# Designing a minibinder against a DUF2393 domain-containing protein

The target is a DUF2393 domain-containing protein from an Acidobacteriota bacterium.

Target sequence: MTKARKLRPAEPWVGILLVWIATSPWLFLSTCRKDATLEETQRQEATAQVEAYKSRIVLSEIGLAKGENYLGQIVYYVEGSAKNEGERVVQRIDLTFLFKDSLNQVVLKETRKAVDYKNKKGLESRKAINFQVGFDRLPRDWDHRIPEIQVANVIFK

Starting binder: MKFKRMSDLYKAFEKFAEENGLKLEPKEEYESSGDSPYLILFVRFKDLTEEQKEELEEFIDGFDGVEYYEEGNDIVVVFRFPLERI

Folding the sequences together gives this model.
Amino acid sequence: MTKARKLRPAEPWVGILLVWIATSPWLFLSTCRKDATLEETQRQEATAQVEAYKSRIVLSEIGLAKGENYLGQIVYYVEGSAKNEGERVVQRIDLTFLFKDSLNQVVLKETRKAVDYKNKKGLESRKAINFQVGFDRLPRDWDHRIPEIQVANVIFK
Amino acid sequence: MKFKRMSDLYKAFEKFAEENGLKLEPKEEYESSGDSPYLILFVRFKDLTEEQKEELEEFIDGFDGVEYYEEGNDIVVVFRFPLERI
């Protein structure tokens, strides 16, 4: 006879300290345009860094599992491993899932947070983490095979 | 008592909560422990008195293989049901 078992409790929270700096409106117009151009250049460089880093996120051990949830609905879970092969600490990985029909046409495209360290230390260089993403309302014409998976976004420490 | 479907087990706890004026909050998670994947439901019973905890614990003891833990004034009941790898 199997009895109910009392388990140990879990989880911390951490706060974030914000520093706010006031700026002066007496800056010259040419200075304001240079500041706006600098911000755009920095934004473009950050985007390029993310795009380049996507190839450093290596996905492996991709699988599909099926079951019934607490609402009686059929659910599918795409599981896998994401390895950080780059030098930076990764805080979040977004994946795009391309579900296809029997003619290999995309019938659903969804982007989800597959890895999210939130306020924790993050995924260090050369470390891997398992991910699982659930789907409960997939198109009727889906071919019931593992979807194509692309790294959509990477957020650092 | 044992249930084959997670939804039937959940309905039993939902009925218990309704009959006893308890608040519950389900949260579904996937677990791949060892070679087998599981779907896990965490059913949180919120803001319980000590009497309500005792009553809930007695109700839980009537089920085979159901686990739980305390967090402050809450009790979290844990259901594990296997998933089928395709």
């Amino acid at each position: 006879m199997t009895k109910a078992r009392k388990l140990r409790p879990a989880e911390p929270w951490v706060g974030i300290l914000l520093v706010w700096i006031a700026t002066s409106p007496w800056l010259f117009l040419s200075t304001c345009r240079k500041d706006a151009t600098l911000e755009e250049t920095q934004r473009q460089e950050a985007t390029a860094q993310v795009e380049a880093y996507k190839s450093r996120i290596v996905l492996s051990e991709i699988g599909l599992a099926k079951g019934e949830n607490y609402l009686g609905q059929i659910v599918y879970y795409v599981e896998g491993s994401a390895k950080n092969e780059g030098e930076r600490v990764v805080q979040r990985i977004d994946l795009t899932f391309l579900f296809k029909d029997s003619l290999n046409q995309v019938v659903l495209k969804e982007t989800r947070k597959a890895v999210d360290y939130k306020n924790k230390k993050g995924l260090e260089s050369r470390k891997a983490i398992n991910f699982q993403v659930g789907f409960d309302r997939l198109p009727r014409d889906w071919d019931h095979r593992i979807p194509e998976i692309q790294v959509a976004n990477v957020i650092f420490k | 008592m044992k249930f084959k479907r997670m939804s039937d087990l959940y309905k039993a706890f939902e009925k218990f909560a309704e009959e006893n004026g308890l608040k519950l909050e389900p949260k579904e998670e996937y677990e791949s422990s060892g070679d087998s994947p599981y779907l896990i439901l965490f059913v949180r019973f919120k803001d319980l008195t000590e009497e309500q905890k005792e009553e809930l614990e007695e109700f839980i003891d009537g089920f085979d293989g159901v686990e739980y833990y305390e967090e402050g004034n809450d009790i979290v009941v844990v259901f594990r049901f296997p998933l089928e790898r395709i």

All structures and binding effects described here are computed predictions, not measurements.

## 1. E67K/Y69F

E67K/Y69F is predicted to be neutral. The swaps reverse a charge and remove a hydroxyl on the binder's third strand, where neither position has a lasting target contact before or after. The starting design remains the template.

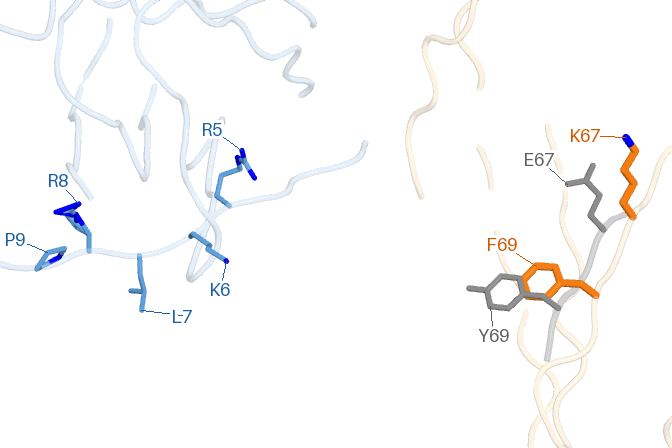
E67K/Y69F with target R5, K6, L7, R8 and P9; old side chains are gray, new ones orange and target residues blue. These views use one predicted model apiece and draw its polar contacts as dashes; a bond that most other predictions lack is treated as absent in the text.

## 2. S7K

S7K comes out level in the prediction. In the binder's first helix, serine touches target Y70, while the longer lysine also reaches L71 and G72. The extra reach brings no evident benefit, and the template stays.

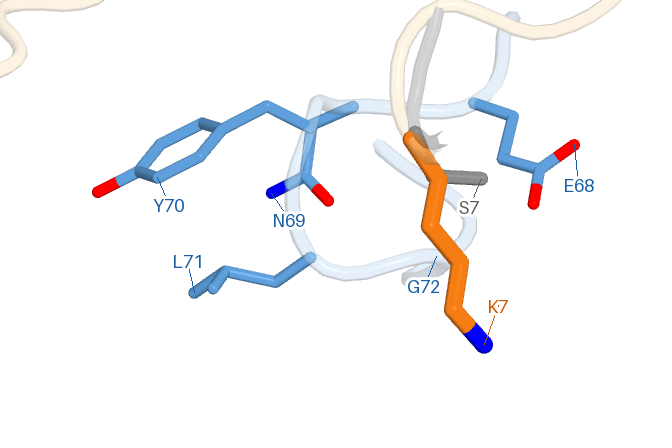
S7K with target residues E68 through G72.

## 3. D61E

The predicted effect of D61E is neutral. This swap lengthens an acidic side chain in the binder's second helix, but neither version engages the target steadily. It is not kept.

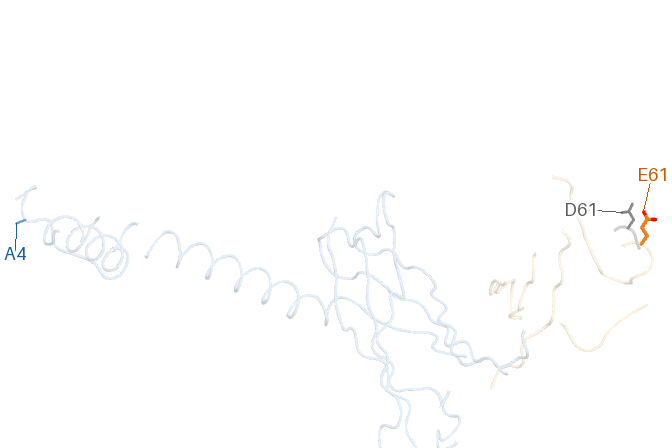
D61E with target A4.

## 4. E71R

E71R is predicted to be harmless, though no help. Like the earlier charge reversal on the binder's third strand, it finds no steady partner on the target. The template is unchanged.

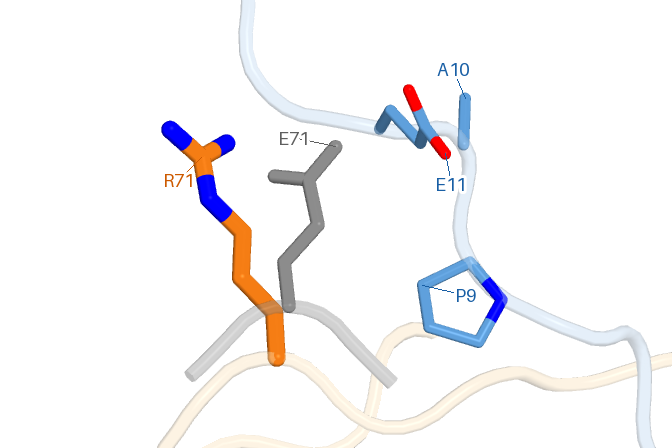
E71R with target P9, A10 and E11.

## 5. L83M

L83M comes out ahead in the prediction. Leucine, in the binder's C-terminal loop, lies against target strand residues A65, K66 and G67. Methionine keeps these contacts and adds target Y77, probably because its unbranched, flexible chain can extend to the ring. Binder Y30 also gains contact with target A65, and binder S32 hydrogen-bonds to target E79. This design becomes the template.

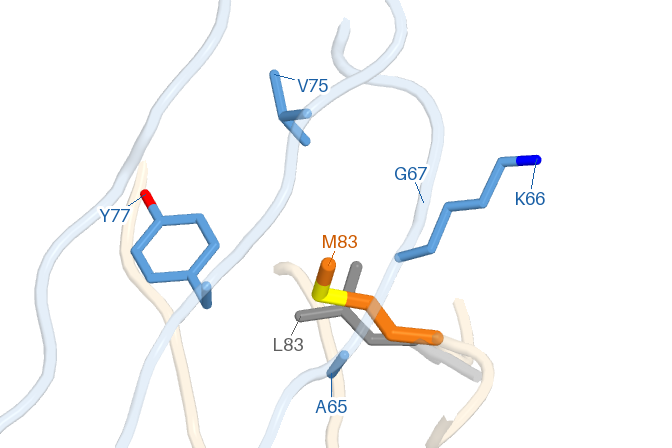
L83M with target A65, K66, G67, V75 and Y77.

## 6. I86L

I86L makes no predicted difference. Either residue at the binder's C-terminus forms a backbone-to-backbone hydrogen bond with target L64 and rests against L64, K66 and Y76. The branching of the side chain seems unimportant, and the template keeps isoleucine.

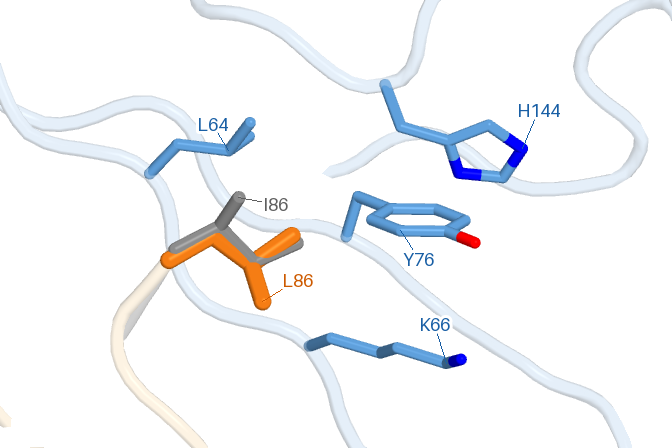
I86L with target L64, K66, Y76 and H144, the old binder overlaid on the new pose.

## 7. I86K

I86K is also predicted to be neutral. Lysine loses target Y76 but retains the backbone bond to L64 and the contacts with L64 and K66. Its long aliphatic stem may partly stand in for isoleucine. The swap is not adopted.

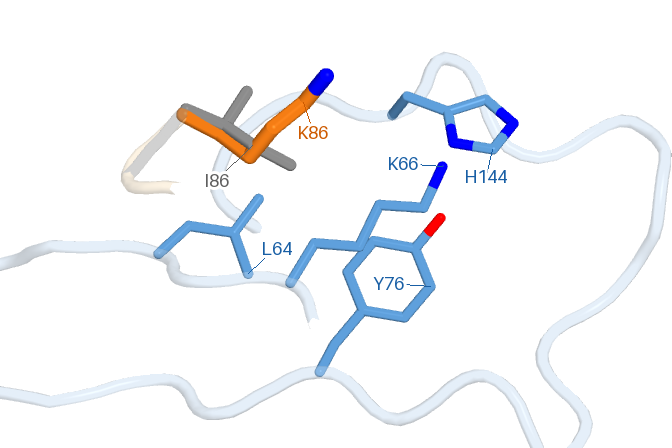
I86K with target L64, K66, Y76 and H144.

## 8. M6S/S7K

M6S/S7K finishes even with the template in the prediction. In the first helix, shrinking binder M6 gives up target N69 but keeps Y70, while position 7 trades Y70 for L71 and G72. Binder E28 gains contact with target Y70, and a backbone hydrogen bond links binder Y30 to target Q132. Gains and losses may cancel; neither swap is kept.

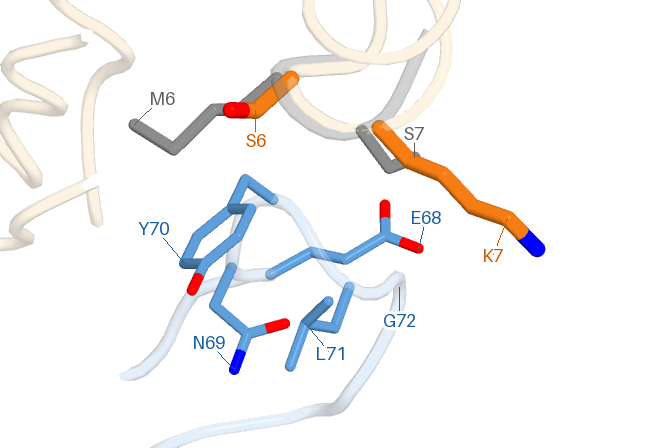
M6S/S7K with target residues E68 through G72.

## 9. L39V/E84V

The predicted effect of L39V/E84V is negative. On the binder's second strand, L39 sits against target N69 and Y77, whereas the shorter valine only grazes E68. Target N69 also loses binder M6 and gains binder E28. In the C-terminal loop, V84 preserves the backbone bond to target K66. Lost packing at position 39 is the likelier cause, but the swaps are not tested separately. Both are dropped.

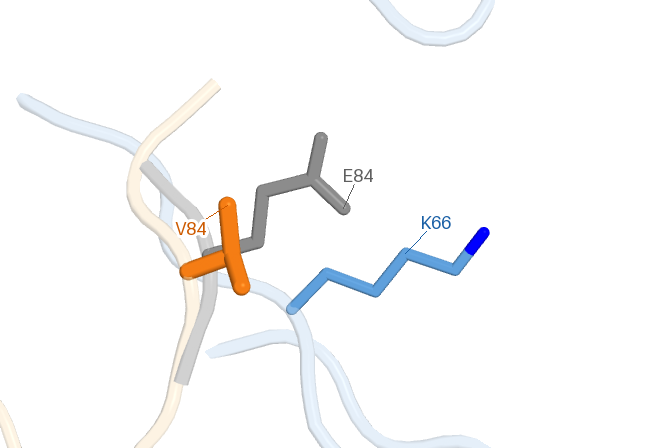
E84V with target K66.

## 10. Y30I/I86D

Y30I/I86D comes out behind in the prediction. Y30, on the binder's first strand, contacts target A65, Y77, E79 and Q132 and hydrogen-bonds to E79. Isoleucine, with no ring or hydroxyl, keeps only Y77 and Q132. The short, charged D86 retains its contact and backbone bond with target L64 but loses K66 and Y76. Either swap could contribute, and the template stands.

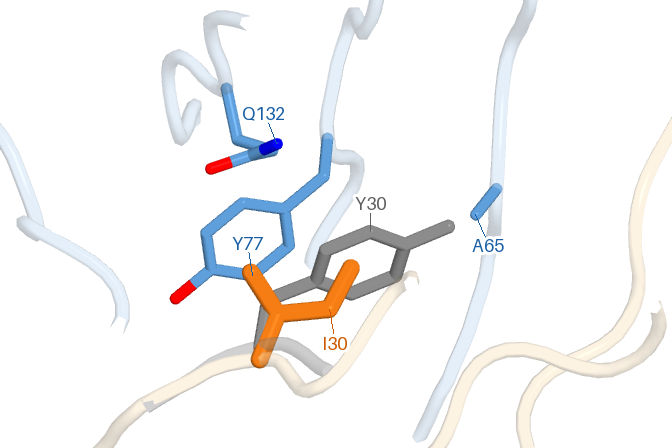
Y30I with target A65, Y77 and Q132, the old binder overlaid on the new pose.

## 11. E28N/R80P

E28N/R80P is predicted to be beneficial. In the template, E28 on the binder's first strand only brushes target N69, Y70, V75 and Y77. Asparagine settles against N69 and Y70 and hydrogen-bonds to the Y70 backbone, a role suited to its short, neutral amide. Binder S7 loses its hold on target Y70. Position 80, on the fourth strand, has no steady target contact as arginine or proline. The contacts point to N28, although an indirect effect of proline cannot be excluded. Both swaps join L83M in the template.

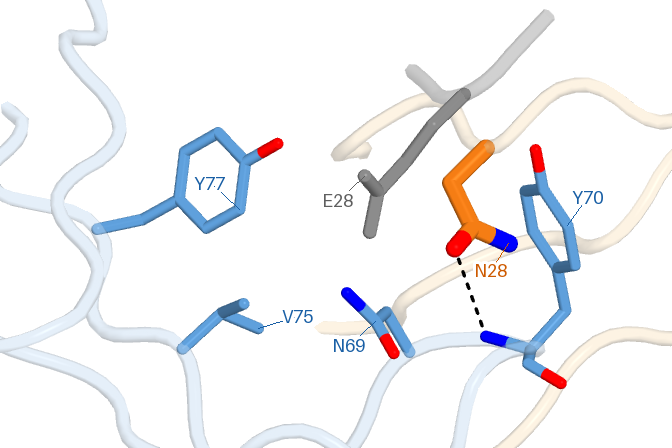
E28N with target N69, Y70, V75 and Y77.

## 12. Y30W

Y30W is predicted to be strongly deleterious. Tryptophan still meets target Y77 and Q132, but the contact and hydrogen bond with E79 disappear, and the binder shifts on the target. The larger ring apparently cannot reproduce the fit of tyrosine and its hydroxyl. The template keeps Y30.

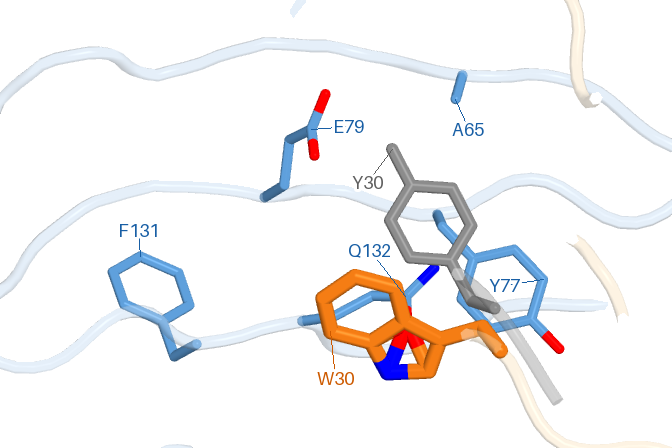
Y30W with target A65, Y77, E79, F131 and Q132.

## 13. R85K

The prediction for R85K shows no real change. Arginine in the binder's C-terminal loop forms a salt bridge with target E79; lysine loses it and merely skims L64 and A65. That bridge appears dispensable, though the template retains it.

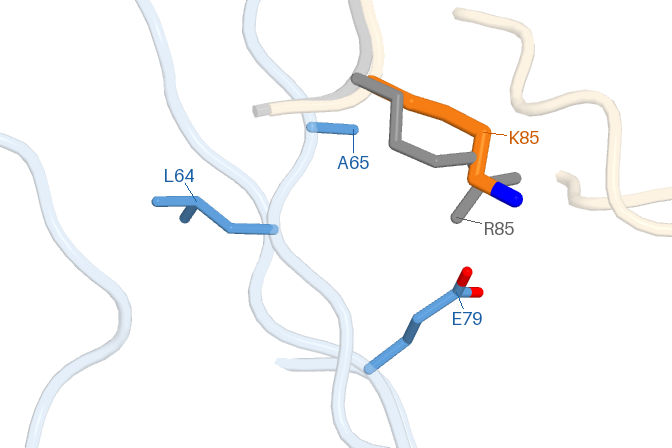
R85K with target L64, A65 and E79.

## 14. E84Q

E84Q is predicted to be harmless, with no gain. This binder loop position bonds to target K66 backbone to backbone, which glutamine does just as glutamate did. The charge seems to matter little, and E84 stays.

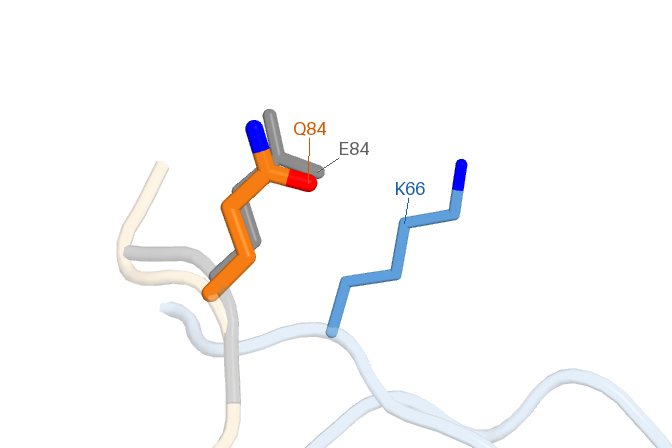
E84Q with target K66.

## 15. M83Y

M83Y falls far behind in the prediction. Of methionine's target partners, A65, K66, G67 and Y77, tyrosine keeps only A65. Binder Y30 also loses its packing against target E79, and binder P37 parts from target A65. A rigid ring is probably too bulky for a site that accepts leucine and prefers methionine. The template keeps M83.

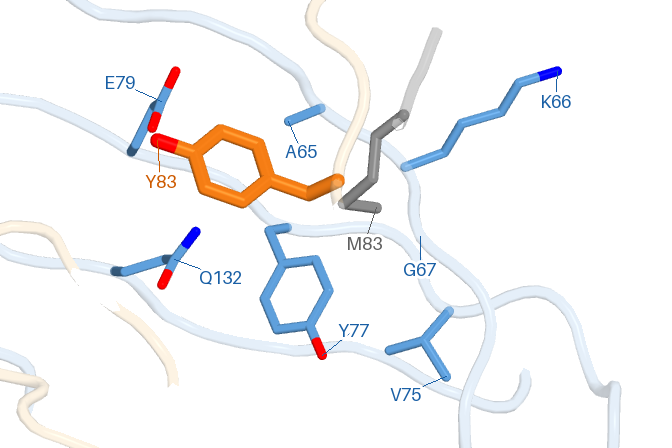
M83Y with target A65, K66, G67, V75, Y77, E79 and Q132.

## 16. S7F

The predicted effect of S7F is neutral. The template's serine has only glancing contact with target E68 through G72, while phenylalanine rests on L71 and G72. As with lysine, covering this patch from the first helix earns nothing, and the swap is left out.

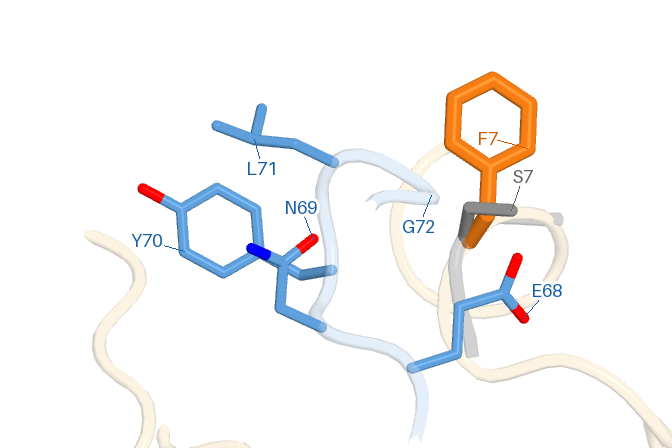
S7F with target residues E68 through G72.

## 17. S32K

S32K comes out about even in the prediction. Serine on the binder's first strand now scarcely reaches target E79, whereas lysine lies against it and forms a salt bridge. Solvent exposure may limit the value of such a charge pair. The template does not change.

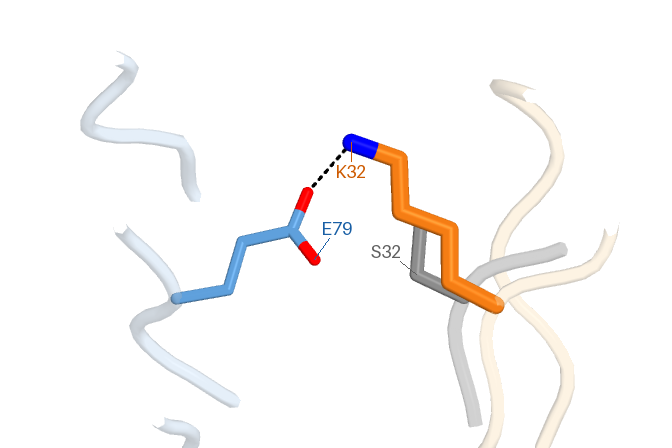
S32K with target E79, the old binder overlaid on the new pose.

## 18. Y30I

Y30I, made alone, is predicted to be very harmful. Isoleucine keeps target Y77 but loses Q132 and E79, including the hydrogen bond. Binder P37 loses target A65, while binder E84 gains contact with target K66. Tryptophan also gives up E79, so tyrosine's shape and hydroxyl both plausibly matter. Y30I may thus account for the decline in step 10, though that template differed. The swap is rejected.

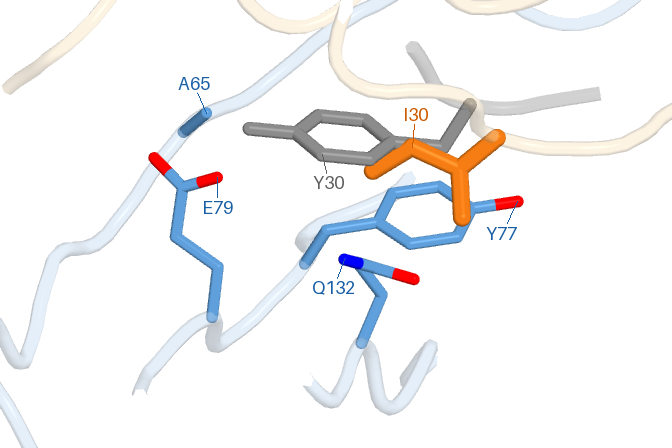
Y30I with target A65, Y77, E79 and Q132.

## The resulting design

The best design is the template from step 11, carrying E28N/R80P/L83M. It comes out far ahead of the starting binder in the prediction, with a confidently modelled interface.

Final binder: MKFKRMSDLYKAFEKFAEENGLKLEPKNEYESSGDSPYLILFVRFKDLTEEQKEELEEFIDGFDGVEYYEEGNDIVVVFPFPMERI

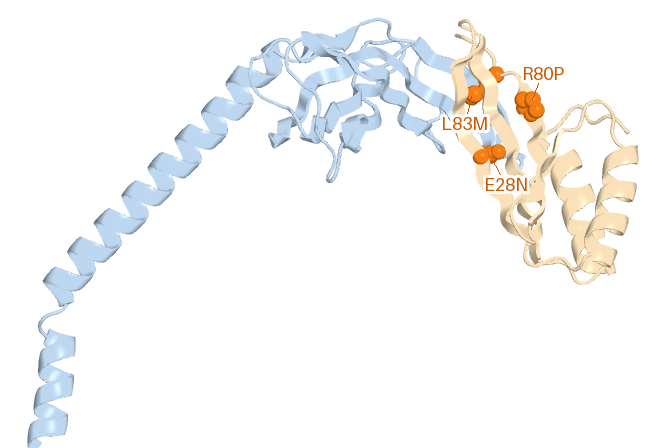
The whole final complex, with the target pale blue, the binder pale orange and side chains that differ from the start as orange spheres.

## What the target wants

The predictions favor close packing around target Y77 and the A65–G67 strand. Binder position 30 does best with tyrosine, hydrogen-bonded to target E79, and position 83 with flexible methionine. Leucine appears preferable at binder position 39, and asparagine at 28, bonded to the target Y70 backbone, although both are judged only from paired swaps.

Binder M6, Y10, P26 and L41 supply hydrophobic contacts around target Y70, binder P37 meets target A65, and binder R5 pairs with target E68. Of these, only M6 is varied, and serine is tolerated there alongside S7K. Binder positions 84 and 86 hold target K66 and L64 through backbone bonds and accept some side-chain variety.

The predictions argue against isoleucine or tryptophan at binder position 30, tyrosine at 83 and, less certainly, valine at 39. Larger residues at binder position 7, an extra salt bridge to target E79 and charge reversals outside the interface bring no predicted gain.